# Substitutions in a minibinder against a PPM-type phosphatase domain

The target is a PPM-type phosphatase domain-containing protein from unclassified Acidobacteriota.

Target sequence: MTAVAGDFYDFVQIDDKHLGILMADVSGHGLPSALIASMLQVALTAQVAHASEPAKVLSGLNRALCGKFTQNFVTAAYVYVDLEKSLMRYAGAGHPPVMQFRPSTGKTNKVLENGLILGMFDEATYEAIECPLEPGDRHVLYTDGILEAASPAAEMYGEDRFMHFMENNDALNAEQFADAFLDDIAKWSGQSAGQGQQDDITLLLFDFKRS

Starting 64-residue binder: HPPRIIRITIDLIVIEDGDTTRTIIRIRNDDASRERVAEGDDVIIIYTDFNTGDRYERRFKIRR

The predicted pose of the binder on its target:
Amino acid sequence: MTAVAGDFYDFVQIDDKHLGILMADVSGHGLPSALIASMLQVALTAQVAHASEPAKVLSGLNRALCGKFTQNFVTAAYVYVDLEKSLMRYAGAGHPPVMQFRPSTGKTNKVLENGLILGMFDEATYEAIECPLEPGDRHVLYTDGILEAASPAAEMYGEDRFMHFMENNDALNAEQFADAFLDDIAKWSGQSAGQGQQDDITLLLFDFKRS
Amino acid sequence: HPPRIIRITIDLIVIEDGDTTRTIIRIRNDDASRERVAEGDDVIIIYTDFNTGDRYERRFKIRR
Repeated sequence: MTAVAGDFYDFVQIDDKHLGILMADVSGHGLPSALIASMLQVALTAQVAHASEPAKVLSGLNRALCGKFTQNFVTAAYVYVDLEKSLMRYAGAGHPPVMQFRPSTGKTNKVLENGLILGMFDEATYEAIECPLEPGDRHVLYTDGILEAASPAAEMYGEDRFMHFMENNDALNAEQFADAFLDDIAKWSGQSAGQGQQDDITLLLFDFKRS
Repeated sequence: HPPRIIRITIDLIVIEDGDTTRTIIRIRNDDASRERVAEGDDVIIIYTDFNTGDRYERRFKIRR
């Protein structure tokens, strides 16, 4: 049997200063990814009252998916951004870390607080962390296809290359950065030669600016 | 099926100018853009259809 995989993202528009961002990765042999994505979209809409609380959002999504499949694996990350307070909150369900480049230090940090994957365990619990946003901060939220991009020698791209790329390309605007990063991954994996299959990639940047 | 590559960029902008604060949330992806602009009590959502170039505005009041 062929595995069905898919990336999913969505937003919760809370008000003029608050944004929720969901990213999820669906894999496995069970339901089609589009069906699970539709379940997530509906479930996320039901979480609007909790949109500022990533742990509650992920708990709600977990409950909505439990009992719906047995052969899929759903990872997710949910980020809440508060522009009034210049902060973000994060919770994860088996998802890769958010990469944060901070201009004031010139360093990239990992933002991570993970619980279990969604929909597998009724009693899964989730925790959230809160981080300040500083002017110029660049955050990247992504799916596993990036870190797992393999060179012809079967070496994965990995977190260290990712973090160094962010530190070395901080002058690019968000769109230029996204294009350059995807080109770097393609070169790493040899995909510029146009052969063989590559996993789905979803790349989401959010840049904080204050003037 | 060829693999799907999705790129989303979000600008989260706070502008303070004297007595006013303006916030802008710009969300762009491969086939469309959507801007969410806040001025005082108003939120303006601007949609751009990449294929036609058309822009749409919706204005909402936010209860403080």

All structures and binding effects described here are computed, and none has been measured.

1. The first mutant combines Arg4His, Leu12Val and Arg28Tyr in the binder, and predicted binding is much weaker. In the starting design, Arg4 makes backbone hydrogen bonds to target Asp200 and Ile201, Leu12 sits against Val81, Leu83, Phe206 and Phe208, and Arg28 forms a salt bridge with Glu175. The mutant cannot be placed reliably. Valine may underfill the hydrophobic patch and tyrosine cannot form the salt bridge, but the effects are not separable. The starting sequence remains the working design.

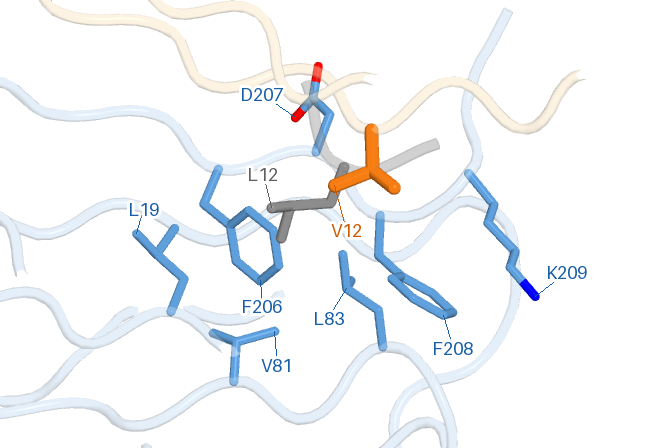
Leu12Val near target Val81, Leu83, Phe206 and Phe208, with the old side chain in gray, the new one in orange and target residues in blue. Each close-up shows one of several predicted models, with close polar atoms joined by dashes; the description keeps to bonds found in a majority of the models.

2. Thr23Ile is strongly disfavored by the calculation. Thr23, on the binder's second strand, hydrogen bonds to the backbone of target Asp16 and touches Lys17 and Leu83. Isoleucine is larger and lacks the hydroxyl, which may suit this partly polar site poorly, although no dependable model of the complex is obtained.

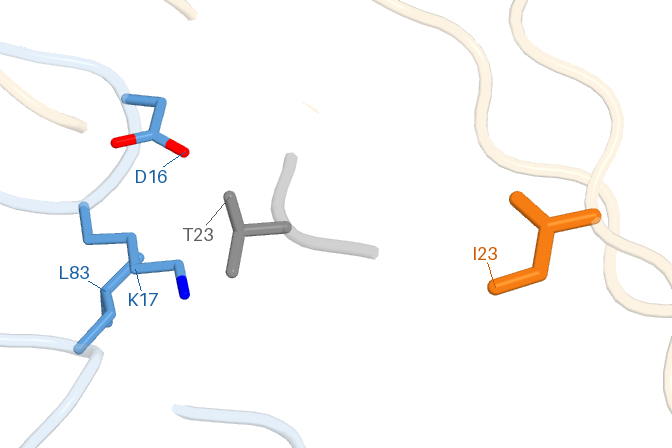
Thr23Ile laid onto the earlier design's pose, beside target Asp16, Lys17 and Leu83.

3. With Glu16Leu, predicted binding is reduced. Glu16 lies toward the end of the binder's first strand and forms a salt bridge with target Arg210. The mutant's placement is uncertain, but leucine has no charge to offer the arginine, and this is a plausible cause.

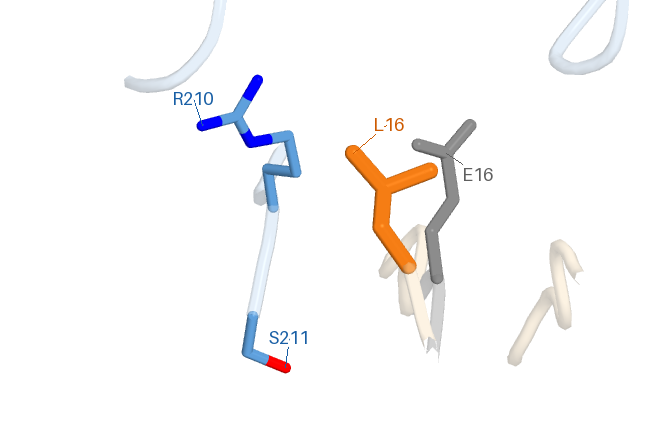
Glu16Leu with target Arg210 and Ser211.

4. His1Tyr, Val14Ile and Glu16Arg together are expected to reduce affinity sharply. Binder His1 has no persistent target contact, whereas Val14 pairs through its backbone with target Lys209 and Ser211 and rests against Leu83, Phe208 and Arg210. The new arginine at position 16 would put a positive charge beside Arg210. Repulsion is a reasonable inference, but the bound arrangement is unresolved and the other substitutions may contribute.

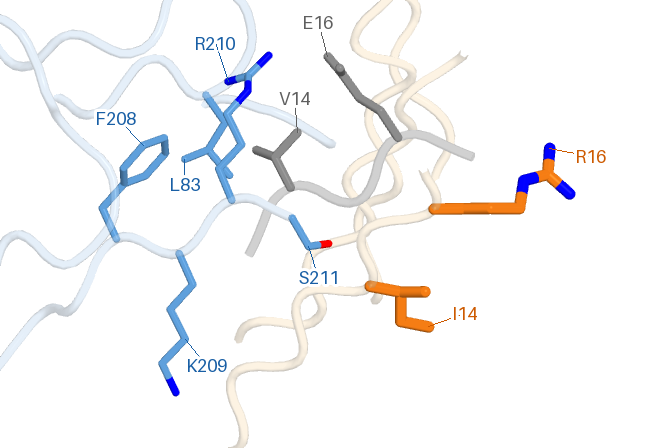
Val14Ile and Glu16Arg laid onto the earlier design's pose, near target Leu83, Phe208 and Arg210.

5. Predicted binding is weaker for Thr23Asn. Asparagine is polar and could in principle replace the binder's hydrogen bond to the target Asp16 backbone, yet the mutant has no well-defined binding mode. Since isoleucine is also disfavored here, the site appears to prefer threonine's particular combination of compact shape and hydroxyl group.

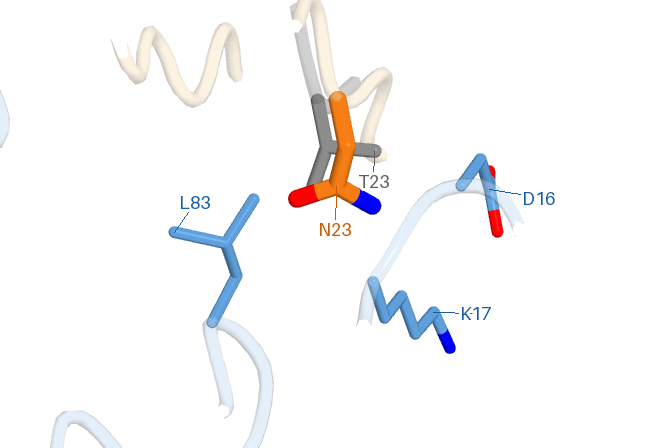
Thr23Asn with target Asp16, Lys17 and Leu83.

6. Arg34Thr improves predicted binding by a large margin. Arg34, on the binder's third strand, only grazes target Phe11, and threonine makes no lasting target contact. Binder Ile25 also loses its contact with target Leu19, so the contacts do not explain the gain. An indirect effect is possible, since threonine generally suits β-strands. This mutant becomes the working design.

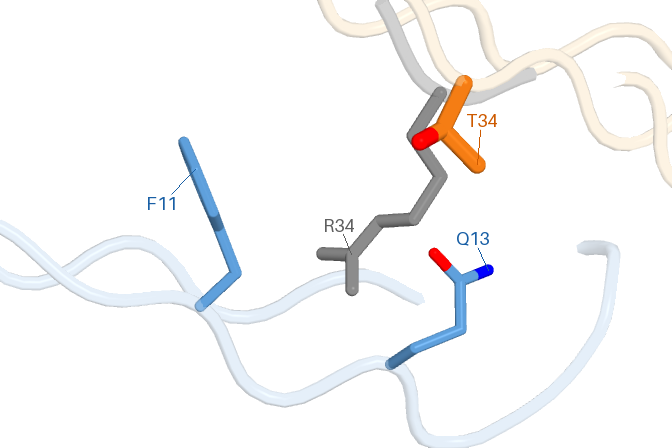
Arg34Thr with target Phe11 and Gln13.

7. Leu12Arg greatly reduces predicted binding. Binder Leu12 occupies the hydrophobic patch formed by target Val81, Leu83, Phe206 and Phe208, while its backbone pairs with Asp207 and Lys209. No credible complex emerges with arginine, probably because burying a charge among these nonpolar side chains is costly.

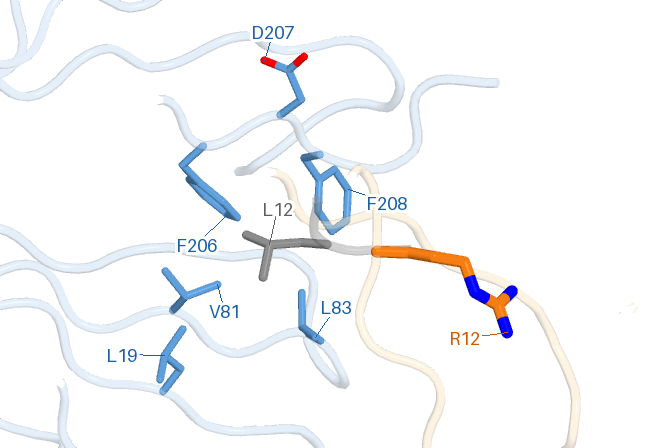
Leu12Arg near target Val81, Leu83, Phe206 and Phe208.

8. The calculation heavily disfavors the combination of Arg4His, Ile5Tyr and Glu16Tyr. In the working design, Arg4 contacts target Asp200 and pairs with Ile201, Ile5 leans on the helical residue Leu182, and Glu16 engages Arg210 and the Ser211 backbone. The mutant alters both ends of the binder's first strand and is not docked with any certainty. Removing the acid at position 16 again accompanies a loss, but no single substitution can be held responsible.

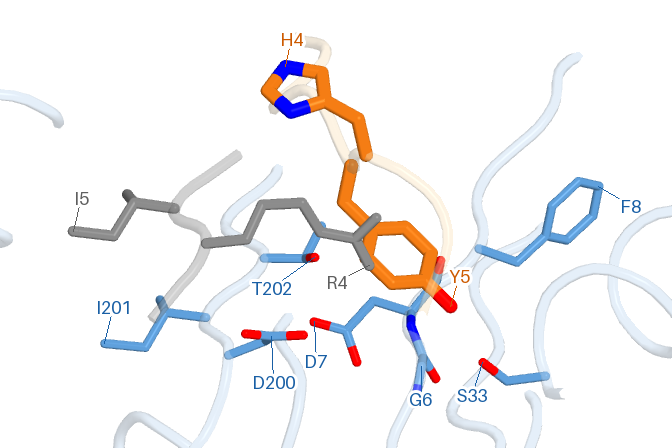
Arg4His and Ile5Tyr laid onto the earlier design's pose, with target Asp200, Ile201 and Thr202 among the residues drawn.

9. For Asp11Asn, predicted binding is far weaker. Binder Asp11 lies close to the like charge of target Asp207, so a neutral side chain might seem preferable. Asn11, however, only brushes Ala174 and Asp207. Further along the binder strand, Ile13 loses contact with target Lys209, and Val14 loses both its backbone pairing with Lys209 and its contact with Arg210. Asp11 forms a salt bridge with Lys209 in the starting model, so its charge may help hold this segment, though that bridge is not seen in the working design.

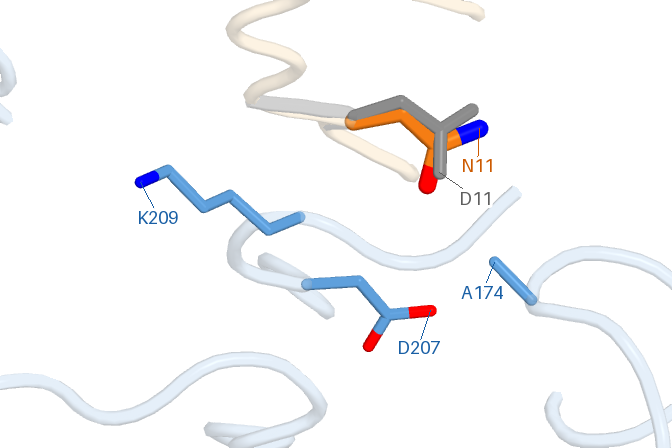
Asp11Asn with target Ala174, Asp207 and Lys209.

10. A mutant carrying Ile6Tyr, Ile10Gly and Arg36Leu is expected to have much lower affinity. Binder Ile6 lies against target Tyr9 and Thr202, and Ile10 covers Phe11, Ile21, Leu204 and Phe206. Arg36 contacts target Gln13 and forms a salt bridge with Asp16. The mutant's position is not reliably defined. Glycine removes a central hydrophobic side chain and tends to destabilize strands, but the bulkier tyrosine and the lost charge could also matter.

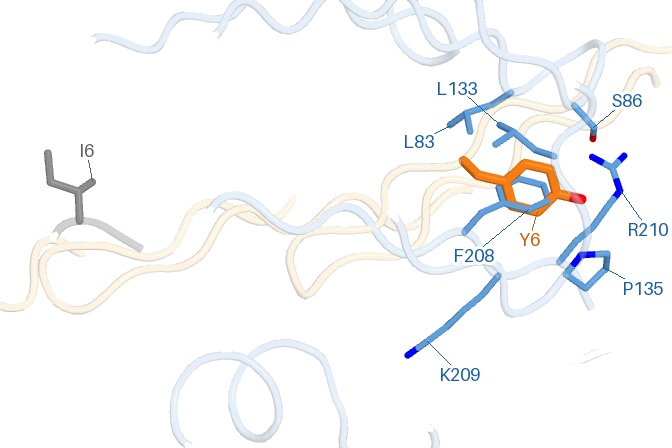
Ile6Tyr laid onto the earlier design's pose, with target Leu83, Phe208, Lys209 and Arg210 among the residues drawn.

11. Pro3Trp leaves predicted binding essentially unchanged. Pro3, in the binder's N-terminal loop, touches target Gln198, and tryptophan touches the neighboring Gln197 instead. This edge of the interface seems to accommodate a large aromatic ring without benefiting from it. The working design keeps proline.

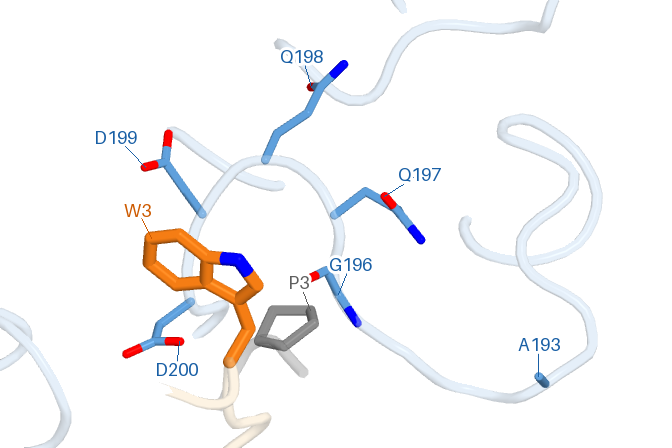
Pro3Trp beside target Gln197, Gln198, Asp199 and Asp200.

12. Predicted binding falls steeply with Leu12Asp. The substitution would put a short, charged binder side chain against target Val81, Leu83, Phe206 and Phe208, and no trustworthy placement results. Together with Leu12Arg, this suggests that the patch needs hydrophobic coverage and accepts neither sign of charge.

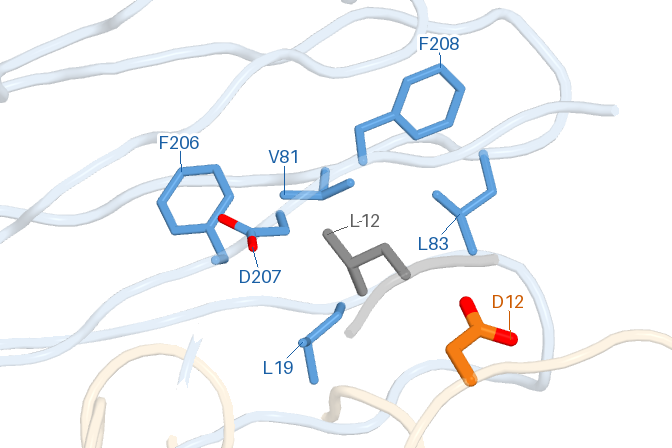
Leu12Asp laid onto the earlier design's pose, near target Val81, Leu83, Phe206 and Phe208.

13. Ile10Leu, Ile13Lys and Asn29Val are jointly disfavored by the calculation, and by a wide margin. Before substitution, Ile10 fills the surface around target Phe11, Ile21, Leu204 and Phe206, Ile13 lies along Lys209, and Asn29 hydrogen bonds to Tyr9. Leucine changes the branching at a central position, lysine brings a like charge toward Lys209, and valine lacks a polar group. With the mutant's pose in doubt, these explanations cannot be distinguished.

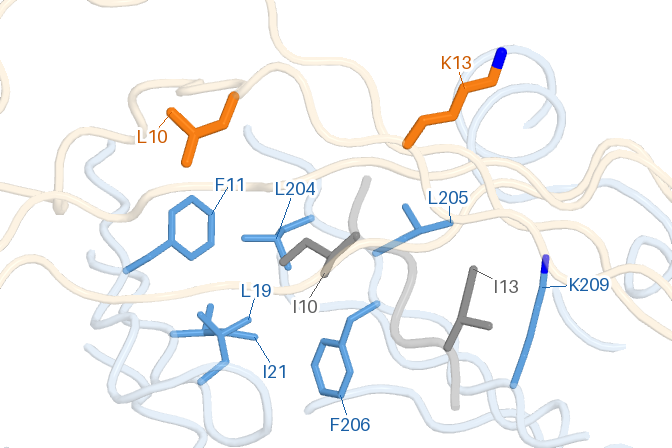
Ile10Leu and Ile13Lys laid onto the earlier design's pose, with target Phe11, Ile21, Leu204, Phe206 and Lys209.

14. With His1Arg, Pro3Arg and Ile62Lys, predicted binding is stronger. Arg1 forms a salt bridge with target Asp200, where histidine had no stable contact. Arg3 trades proline's contact with target Gln198 for a hydrogen bond to the Asp199 backbone and packing against Ile201. Near the binder's C-terminus, Lys62 forms a salt bridge with target Asp16, which isoleucine scarcely reached. Basic side chains appear to complement these acidic loops, although their individual contributions are unknown. All three substitutions enter the working design.

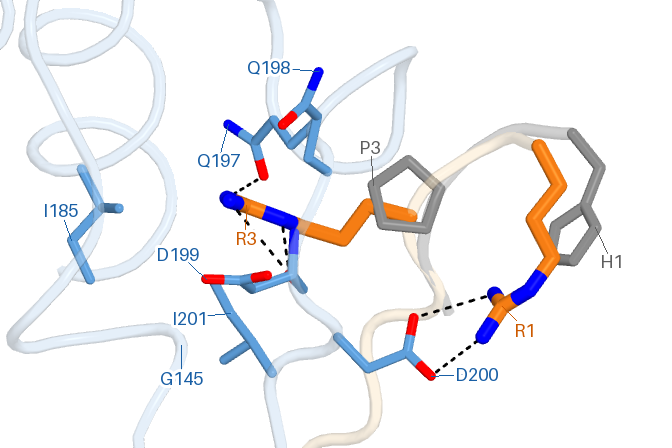
Pro3Arg and His1Arg near target Gln198, Asp199, Asp200 and Ile201.

15. Asn29Asp has no appreciable effect on predicted binding. Asn29, on the binder's second strand, touches target Met1 and hydrogen bonds to Tyr9, whereas aspartate keeps only a marginal contact with Tyr9. These interactions therefore seem to contribute little. Asparagine is retained.

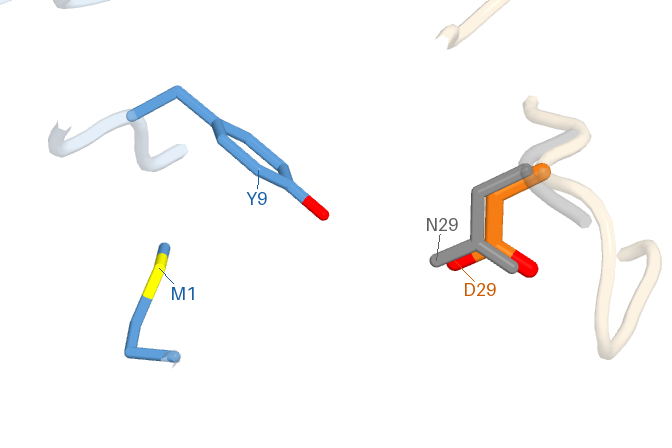
Asn29Asp with target Met1 and Tyr9.

16. Combining Ile8Ala, Thr9Trp and Ile25Arg makes predicted binding much weaker. Ala8 keeps the backbone pairing and still touches target Tyr9 and Leu204, but with a far smaller side chain. Trp9 exchanges a hydrogen bond to target Glu175 for one to the Ala174 backbone and extends to Ala178 and Leu205. Arg25 leaves target Leu83, touches Leu19, and hydrogen bonds to Gln13 and the Asp15 backbone. Binder Arg28 and Arg36 lose their packing against target Glu175 and Gln13, respectively. The new contacts may fail to offset poorer hydrophobic filling, but the cause is not isolated.

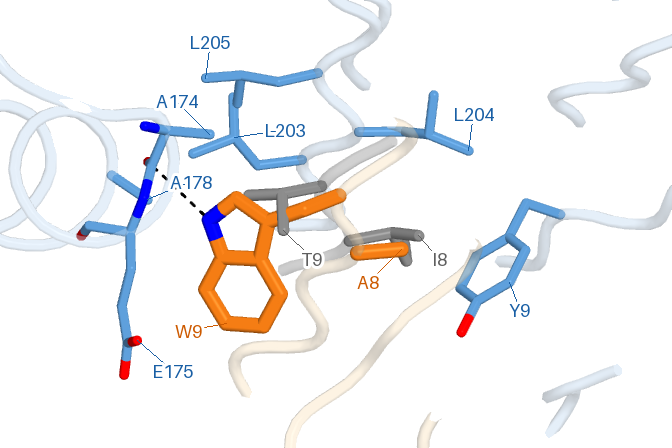
Ile8Ala and Thr9Trp with target Tyr9, Ala174, Glu175, Ala178 and Leu204.

17. Predicted binding is about the same for Asn29Ser. Serine keeps neither the contact with target Met1 nor the hydrogen bond to Tyr9, and binder Ile10 no longer touches target Leu19. As with aspartate, the result suggests that the contacts at position 29 are dispensable. The working design is unchanged.

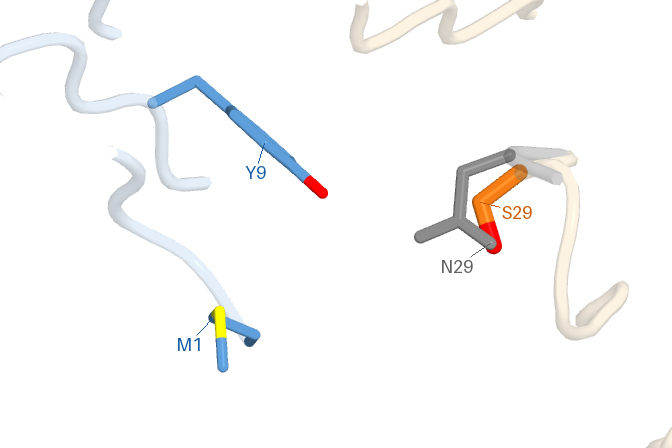
Asn29Ser with target Met1 and Tyr9.

18. Arg7Tyr, Ile13Val and Asn29Gln together are expected to reduce affinity. Tyr7 replaces the salt bridge to target Asp179 with a hydrogen bond, keeps the contact with Leu182, and adds Ala178 and Leu203. Val13 still touches target Lys209, Gln29 still hydrogen bonds to Tyr9, and binder Arg4 and Ile6 gain contact with target Val4. Since position 29 tolerates other small polar residues and the change at 13 is conservative, the lost salt bridge is a likely contributor, though it is not tested alone.

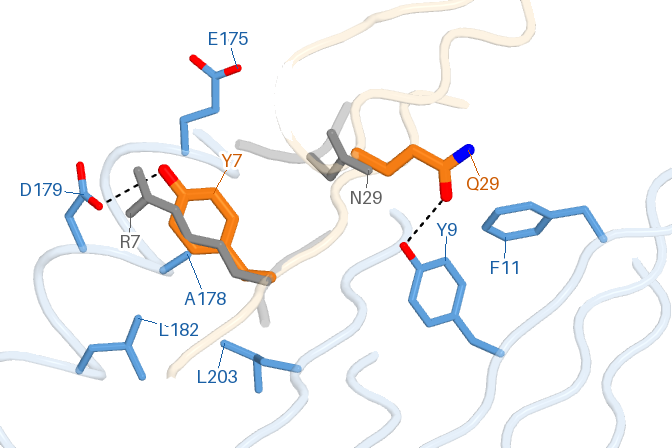
Arg7Tyr and Asn29Gln with target Tyr9, Ala178, Asp179, Leu182 and Leu203.

The best design overall is mutant 14, which carries His1Arg, Pro3Arg, Arg34Thr and Ile62Lys. Its predicted binding is far stronger than that of the starting design, and its interface is modelled with confidence.

Final binder sequence: RPRRIIRITIDLIVIEDGDTTRTIIRIRNDDASTERVAEGDDVIIIYTDFNTGDRYERRFKKRR

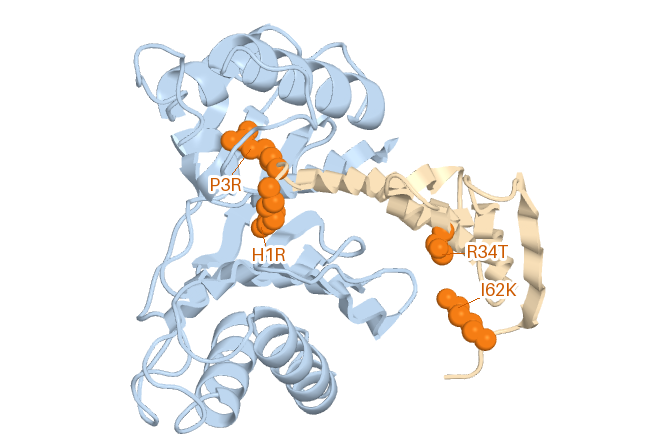
The final complex, with the target in pale blue, the binder in pale orange and the side chains that differ from the start as orange spheres.

The predictions favor a binder whose first strand, from Arg4 to Glu16, pairs through its backbone with target residues Ile201 to Ser211. Binder Ile6, Ile8, Ile10, Leu12 and Val14 supply a row of aliphatic side chains that covers target Tyr9, Phe11, Leu83, Leu204, Phe206 and their neighbors. The evidence is clearest at position 12, where either charge is strongly disfavored. Shrinking or reshaping the other members of this row also accompanies predicted losses, but only in combined mutants.

Around this core, the predictions favor complementary polar groups on the binder: an acid at position 16 for target Arg210, aspartate at 11 near Lys209, and threonine at 23 beside Asp16. The best design also directs Arg7 toward target Asp179 and Arg28 toward Glu175, and its basic residues at 1, 3 and 62, favored as a group, meet the acidic loops. Threonine is preferred to arginine at binder position 34 for reasons the contacts leave open, while position 29 accepts asparagine, aspartate or serine. The changes to avoid are charging the hydrophobic core, removing the acids at 11 and 16, replacing Thr23 with isoleucine or asparagine, and trading established packing or salt bridges for a larger number of contacts.